Fitting a minibinder to a tRNA synthetase SAD domain

How does a small helical protein hold on to a surface that mixes hydrophobic side chains, exposed backbone and charges of both signs? Each asks for a different partner, and a polar group that gives up its water needs something in return. That is the problem posed by our target, a threonyl/alanyl tRNA synthetase SAD domain-containing protein from Bacillales.

Here is the target: MQIDWSWRFRNMQYHTLLHVISGYLYQHYNALATSSQIEKEHARLELSFSPEIIQEIPFVQLEQSIKKLLAQSHSVYTKILSRDEAEQKEGTIKTVINLLPASLNEIRIVQINDIDEQACGGTHVNNTTEIKNFSIMKIQNKGPMKKRIKIQLLD

And here is our 86-residue starting binder: GDREWFLELLRNPDKRREMVDALLKMSGFSARNMLSFILREAKRNGLSRGQRKELARKFEREFLRRAPEKEREIRRMFRALMRELQ

Modelled complex:
Amino acid sequence: MQIDWSWRFRNMQYHTLLHVISGYLYQHYNALATSSQIEKEHARLELSFSPEIIQEIPFVQLEQSIKKLLAQSHSVYTKILSRDEAEQKEGTIKTVINLLPASLNEIRIVQINDIDEQACGGTHVNNTTEIKNFSIMKIQNKGPMKKRIKIQLLD
Amino acid sequence: GDREWFLELLRNPDKRREMVDALLKMSGFSARNMLSFILREAKRNGLSRGQRKELARKFEREFLRRAPEKEREIRRMFRALMRELQ
């Protein structure tokens, strides 16, 4: 039986790429990621958009914009927040930290420098340049203000 | 450490239910990221890989109980989380 250890690295690449796309669309268009999935041969991200902005988003150019961003070499690293710092973050972190033990004073977040920041225990590459190539396989409408982006890493 | 808290999370279905209730209020993307954080904290607090796999399976069961209409998404999410466990 052969063990597919290369899947770990591919999963790290997909995980980081999803954060990059989510962070880019949030920063530029205030889009909110609503779900994601990583499969063996692809990943997908669903996002919701405001009606005023969705028509102005250049989806045809999205793949190239993300490739340019990845090539600009953004470091990926962990950052430790105090509980007080974490409570000042937007909603998703605050909701769950109130259920964690009070003695847990350090909240691990993963930061992709200048792009994205989330509480995350998953594994990531160390720099966006480790994602050499990918394609956006399709962008689907999933409602008037919701889109699903399907991506595939290319070696 | 908080090893005893994480062992209680593994052993006590009421605690898991409360956590899943909070996670279900998040987007799926944020919930997956928070689950990965929780599992990493369990490792840092001394839970073995086997215990963390059991915890993930118990979380999956509770997610499936609470949101059966999302079965395919839930199973895919936990399959990915299980592949990331060290």

Every structure and outcome comes from computational prediction, and none has been tested at the bench. Each mutant is built on, and compared with, the best design so far, which we call the reference. Substitutions are always in the binder.

Applied to the starting design, p.Phe29Ser, p.Ser30Phe and p.Phe37Asp are predicted to disfavor binding. All lie in helix 3. Originally, Phe29 nestles among target residues including Leu18, His19 and Leu45, Ser30 meets the target's Thr92, and Phe37 rests on its Ile107 and Arg108. The mutant cannot be placed reliably. Losing both original rings is a plausible cause, but we cannot separate the substitutions.

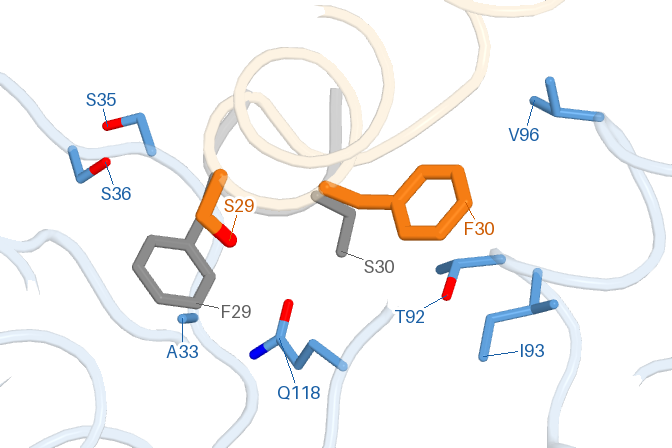
p.Phe29Ser and p.Ser30Phe, laid onto the earlier pose near target Ala33, Ser36 and Thr92, with old side chains gray, new ones orange and target residues blue. The close-ups each come from a single predicted structure, whose polar contacts are dashed; only those that persist from model to model count as bonds in the text.

Under p.Asp2Val, p.Ser30Lys and p.Arg83Lys, the modelled interface becomes much stronger. In helix 1, Val2 gives up aspartate's hydrogen bond to target Ser103 and lies against Pro101, Ser103 and Leu104, a largely nonpolar patch. Lys30 leaves target Thr92 and only grazes Gln118. In helix 5, Lys83 trades a hydrogen bond to the backbone of target Ile38 for a salt bridge with Glu39. The credit is shared, and all three enter the reference.

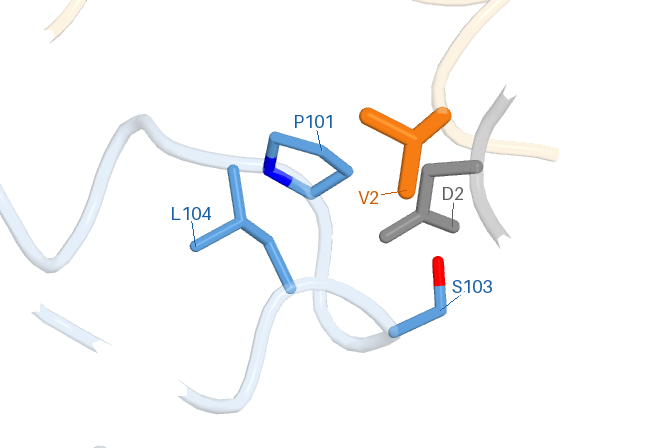
p.Asp2Val beside target Pro101, Ser103 and Leu104.

Given p.Gly28Pro, p.Phe29Ala and p.Arg40Glu, predicted binding drops sharply. Pro28 lacks the backbone hydrogen bond that glycine makes with target Ala33, and Ala29 cannot reach the pocket around target Leu18 and Leu45. Glu40 removes a like-charge pairing with target Arg108, but also the packing against it. The whole binder shifts, perhaps because helix 3 has lost its anchor.

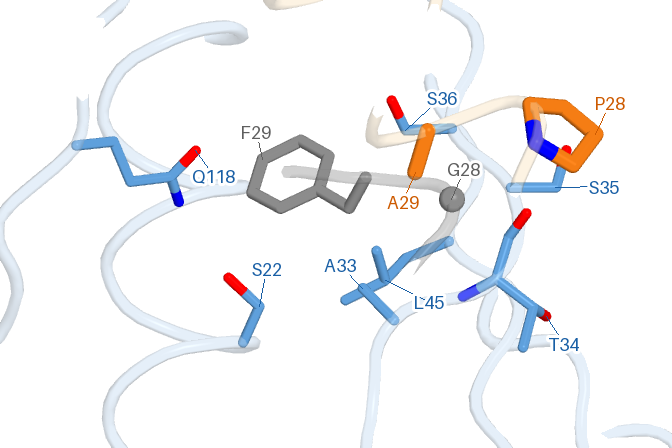
p.Gly28Pro and p.Phe29Ala near target Ala33, Thr34, Ser35 and Leu45.

Together, p.Met19Ser, p.Lys30Pro and p.Glu41Tyr yield what is expected to be a far looser binder. In the reference, Met19 of helix 2 covers target Leu99, Lys30 brushes Gln118, and Glu41 of helix 3 meets Leu104. No dependable pose emerges for the mutant. Serine offers less hydrophobic surface and proline can disrupt a helix, but these are only suspects.

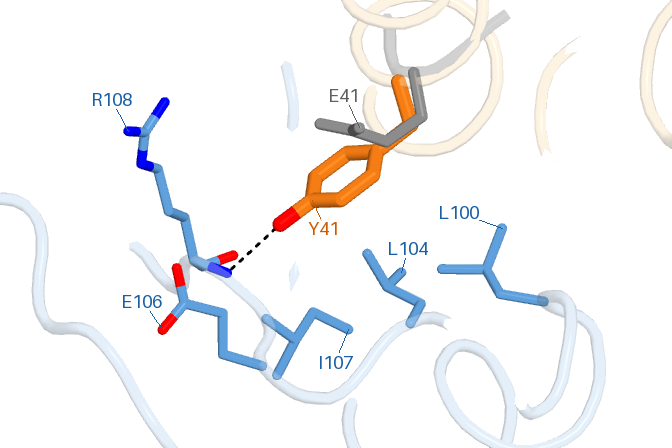
p.Glu41Tyr near target Leu100, Leu104 and Ile107.

Now consider p.Ala22Gln, p.Leu23Tyr and p.Glu41Asp. Predicted binding is greatly diminished by them. In helix 2, Ala22 fits against target Thr95 and Val96, with Leu23 also on Val96. Larger, more polar replacements may crowd that spot, while aspartate brings a shorter acid to the position facing target Leu104. The binder's placement is too uncertain to tell.

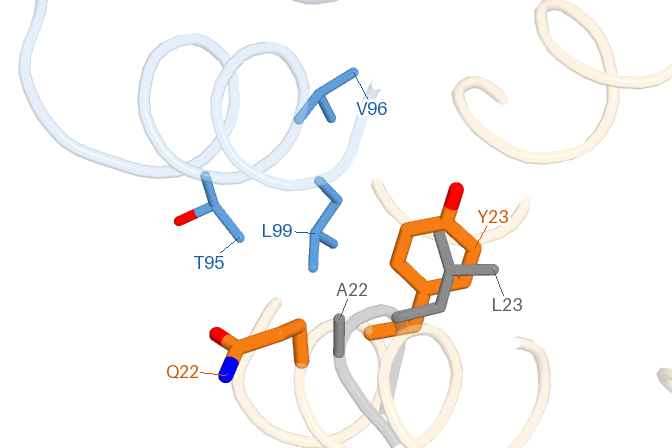
p.Ala22Gln and p.Leu23Tyr near target Thr95, Val96 and Leu99.

The mutant p.Glu41Val, set against the target, shows a predicted gain in affinity. Both side chains touch target Leu104, but a compact hydrocarbon probably suits leucine better than an acid does. The binder's Asn33 and Arg40 also gain hydrogen bonds to the backbone of target Gly121. This substitution stands alone, so it earns the credit, and Val41 joins the reference.

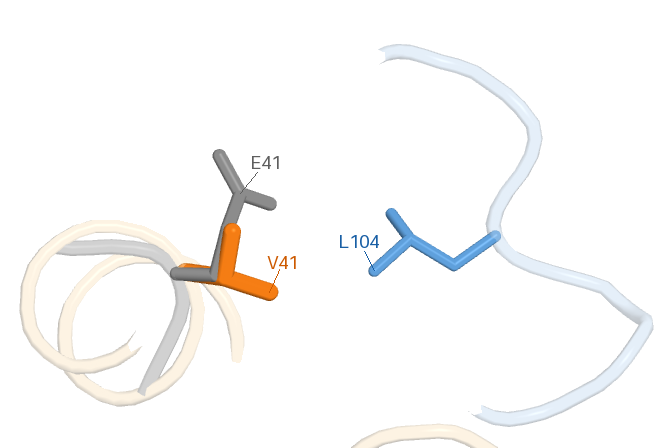
p.Glu41Val beside target Leu104.

Applied to that reference, p.Glu18Arg, p.Arg40Ala and p.Lys83Arg disfavor binding in the prediction. Arg18, in helix 2, scarcely reaches target Leu99, where glutamate packs. Ala40 loses contact with target Arg108 and Gly121, and Arg83 loses what is by now only a light touch on Ile38 and Glu39. Arg40's contacts may be worth its like-charged neighbor, though it is not tested alone.

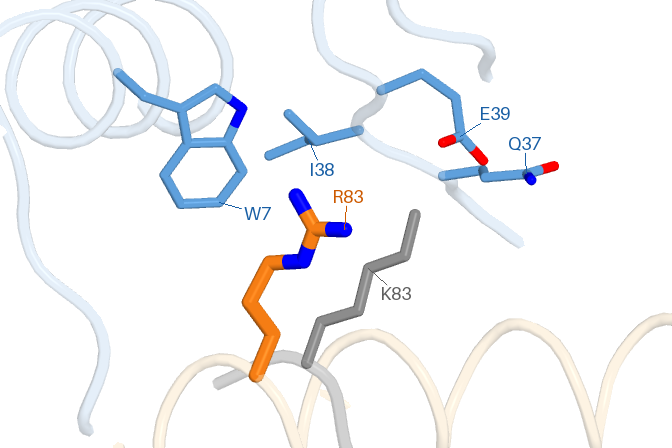
p.Lys83Arg near target Gln37, Ile38 and Glu39.

Under p.Glu18Met, p.Lys30Ser and p.Arg79Glu, the interface is expected to become much weaker. Met18 only skims target Leu99. In the current reference, Lys30 forms a salt bridge with target Glu90, which Ser30 exchanges for a hydrogen bond to Gln118. Position 79, in helix 5, grazes target Gln37 either way. The lost salt bridge may contribute, as may the loss of binder Trp5's hydrogen bond to the Leu99 backbone.

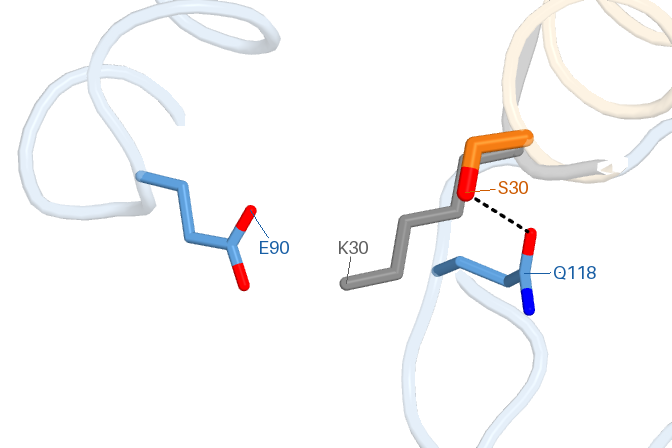
p.Lys30Ser with target Glu90 and Gln118.

Computed binding, given p.Val2Asp, p.Met19Leu and p.Phe29Met, drops steeply. Asp2 recovers its hydrogen bond to target Ser103, and Leu19 keeps the contact with Leu99. Met29 occupies most of phenylalanine's pocket but misses target Leu45. A flexible chain may fill this space less well than a flat ring, although the returning aspartate could also matter.

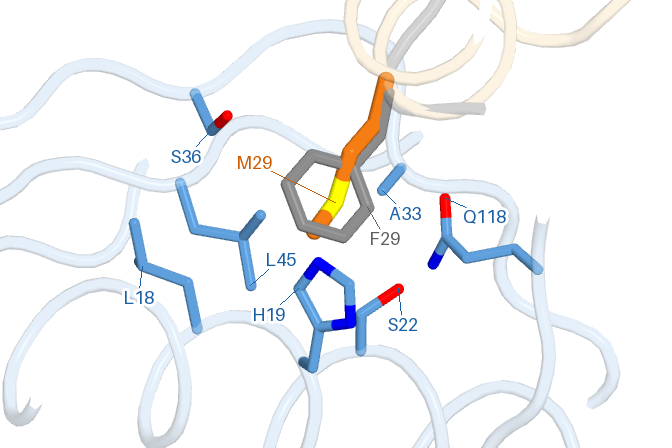
p.Phe29Met among target Leu18, His19, Ser22 and Leu45.

Together, p.Met19Leu, p.Arg32Lys and p.Arg76Glu yield what is expected to be a tighter binder. Leu19 still covers target Leu99, and position 32 in helix 3 still only brushes His15 and Ser36. The striking change is in helix 5. Arg76 pairs with target Glu46 but faces Arg44 and Arg148, whereas Glu76 bridges to those arginines at the price of sitting near Glu46. Better charge matching is the likely, though unisolated, explanation. All three enter the reference.

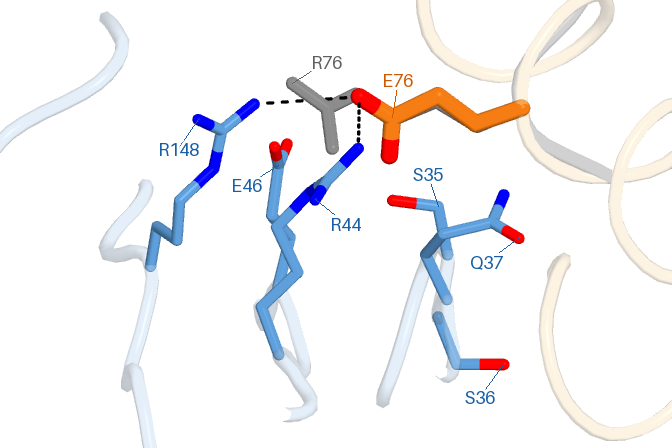
p.Arg76Glu with target Arg44, Glu46 and Arg148.

Next we examine p.Lys30Arg, p.Ser36His and p.Phe37His, all in helix 3. Predicted binding is diminished by them. Arg30 switches its salt bridge from target Glu90 to Asp116, His36 moves a hydrogen bond from the backbone of Gly121 to that of Gly122, and His37 keeps phenylalanine's partners. Histidine may be too polar for target Ile107, and binder Glu76 loses its bridge to Arg44, but the contacts give no clear answer.

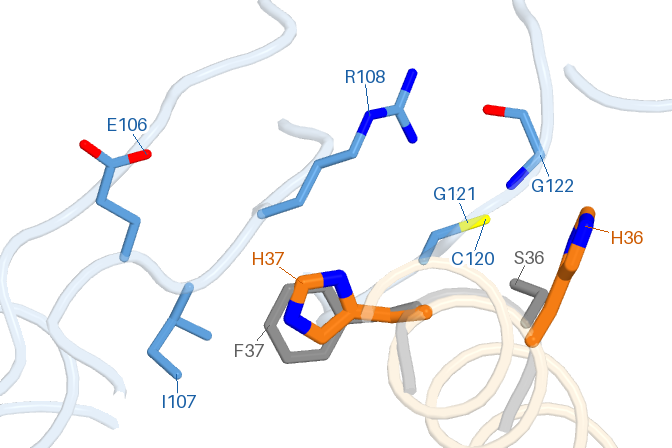
p.Ser36His and p.Phe37His near target Ile107, Arg108, Gly121 and Gly122.

The mutant combining p.Phe29Met, p.Glu76Arg and p.Lys83Arg shows a predicted loss in affinity. Met29 again misses target Leu45. Arg76 regains target Glu46 but forfeits the bridges to Arg44 and Arg148. Arg83 merely skims target Gln37, Ile38 and Glu39, where lysine now makes hydrogen bonds and a salt bridge. Any of these could contribute.

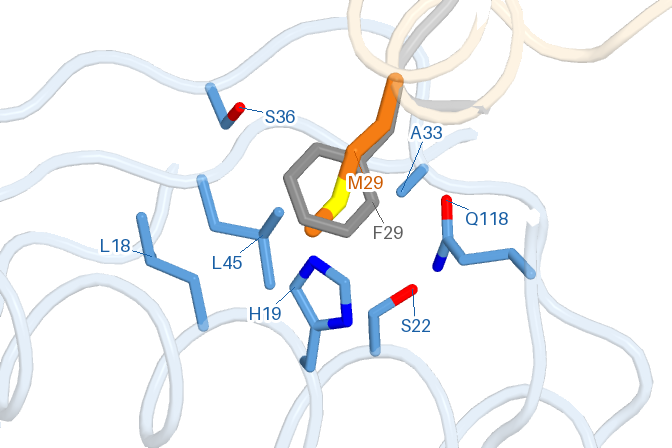
p.Phe29Met near target Leu18, Ala33, Ser36 and Leu45.

Applied to the reference, p.Asn33Val strongly disfavors predicted binding. From helix 3, Asn33 hydrogen-bonds to target His19 and Gln118, lies against Cys120, and bonds backbone to backbone with Gly121. Valine keeps only the packing on Gln118. With nothing else substituted, we can infer that this polar niche favors a side chain able to hydrogen-bond.

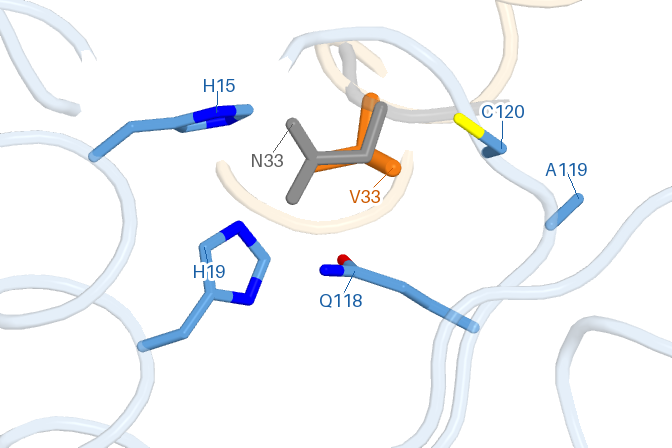
p.Asn33Val among target His19, Gln118 and Cys120.

Under p.Phe29Trp, the computed interface becomes much weaker. Tryptophan adds a backbone hydrogen bond with target Thr34 but loses Ser22 and Leu45, and the binder's Asn33 lets go of His19 and Gly121. The larger ring apparently cannot seat as phenylalanine does, so being aromatic is not enough.

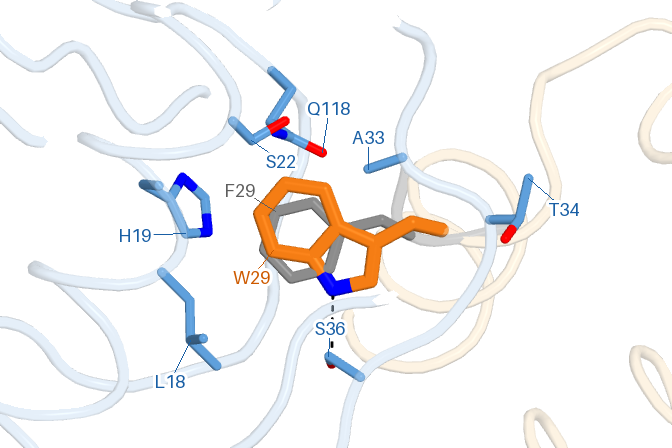
p.Phe29Trp near target Leu18, His19, Ser22 and Thr34.

Given p.Phe29Met, p.Ser36Met and p.Arg72Ser, predicted binding drops. Met29 once more falls short of target Leu45. Met36 touches target Gly121 without serine's hydrogen bond, and Ser72, in helix 5, gives up arginine's salt bridge with Glu46, along with its unfavorable closeness to Arg148. We cannot apportion the cost.

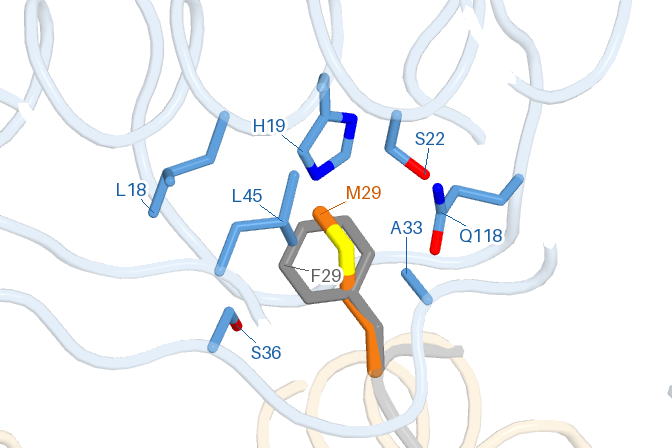
p.Phe29Met with target Leu18, His19, Ser36 and Leu45.

The best design overall therefore carries p.Asp2Val, p.Met19Leu, p.Ser30Lys, p.Arg32Lys, p.Glu41Val, p.Arg76Glu and p.Arg83Lys. It is predicted to bind far better than the start, with a confidently modelled interface.

Its sequence is: GVREWFLELLRNPDKRRELVDALLKMSGFKAKNMLSFILRVAKRNGLSRGQRKELARKFEREFLRRAPEKEREIREMFRALMKELQ

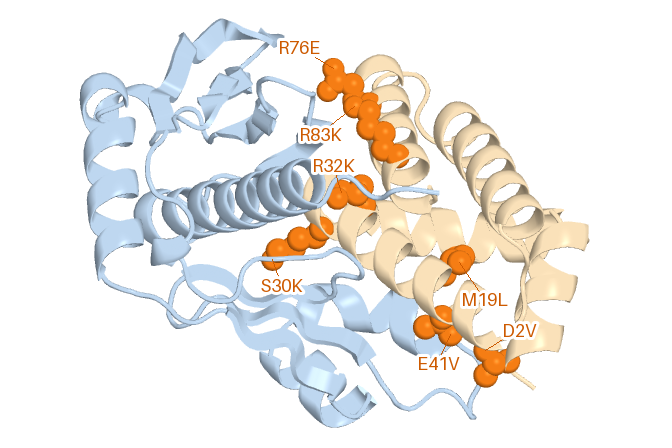
The final complex, with the target pale blue, the binder pale orange and side chains that differ from the start as orange spheres.

So what does this target want? The predictions favor a helix 3 anchored by Phe29, which reaches target Leu45, and Asn33, which hydrogen-bonds to His19 and Gln118. They favor compact hydrophobic Val41 against target Leu104. On evidence from combined substitutions, they also favor nonpolar binder residues at 2, 19, 22, 23 and 37, with 22 kept small, and Ser36 and Arg40 bonding to the backbone of target Gly121.

The preferred charges, also inferred from combinations, are Lys30 toward target Glu90, Glu76 toward Arg44 and Arg148, and Lys83 toward Glu39. Above all, the predictions argue against a bulkier ring at binder position 29 or a nonpolar replacement at 33. More tentatively, they discourage smaller or flexible residues at 29, proline in helix 3, and bulky polar groups facing target Val96.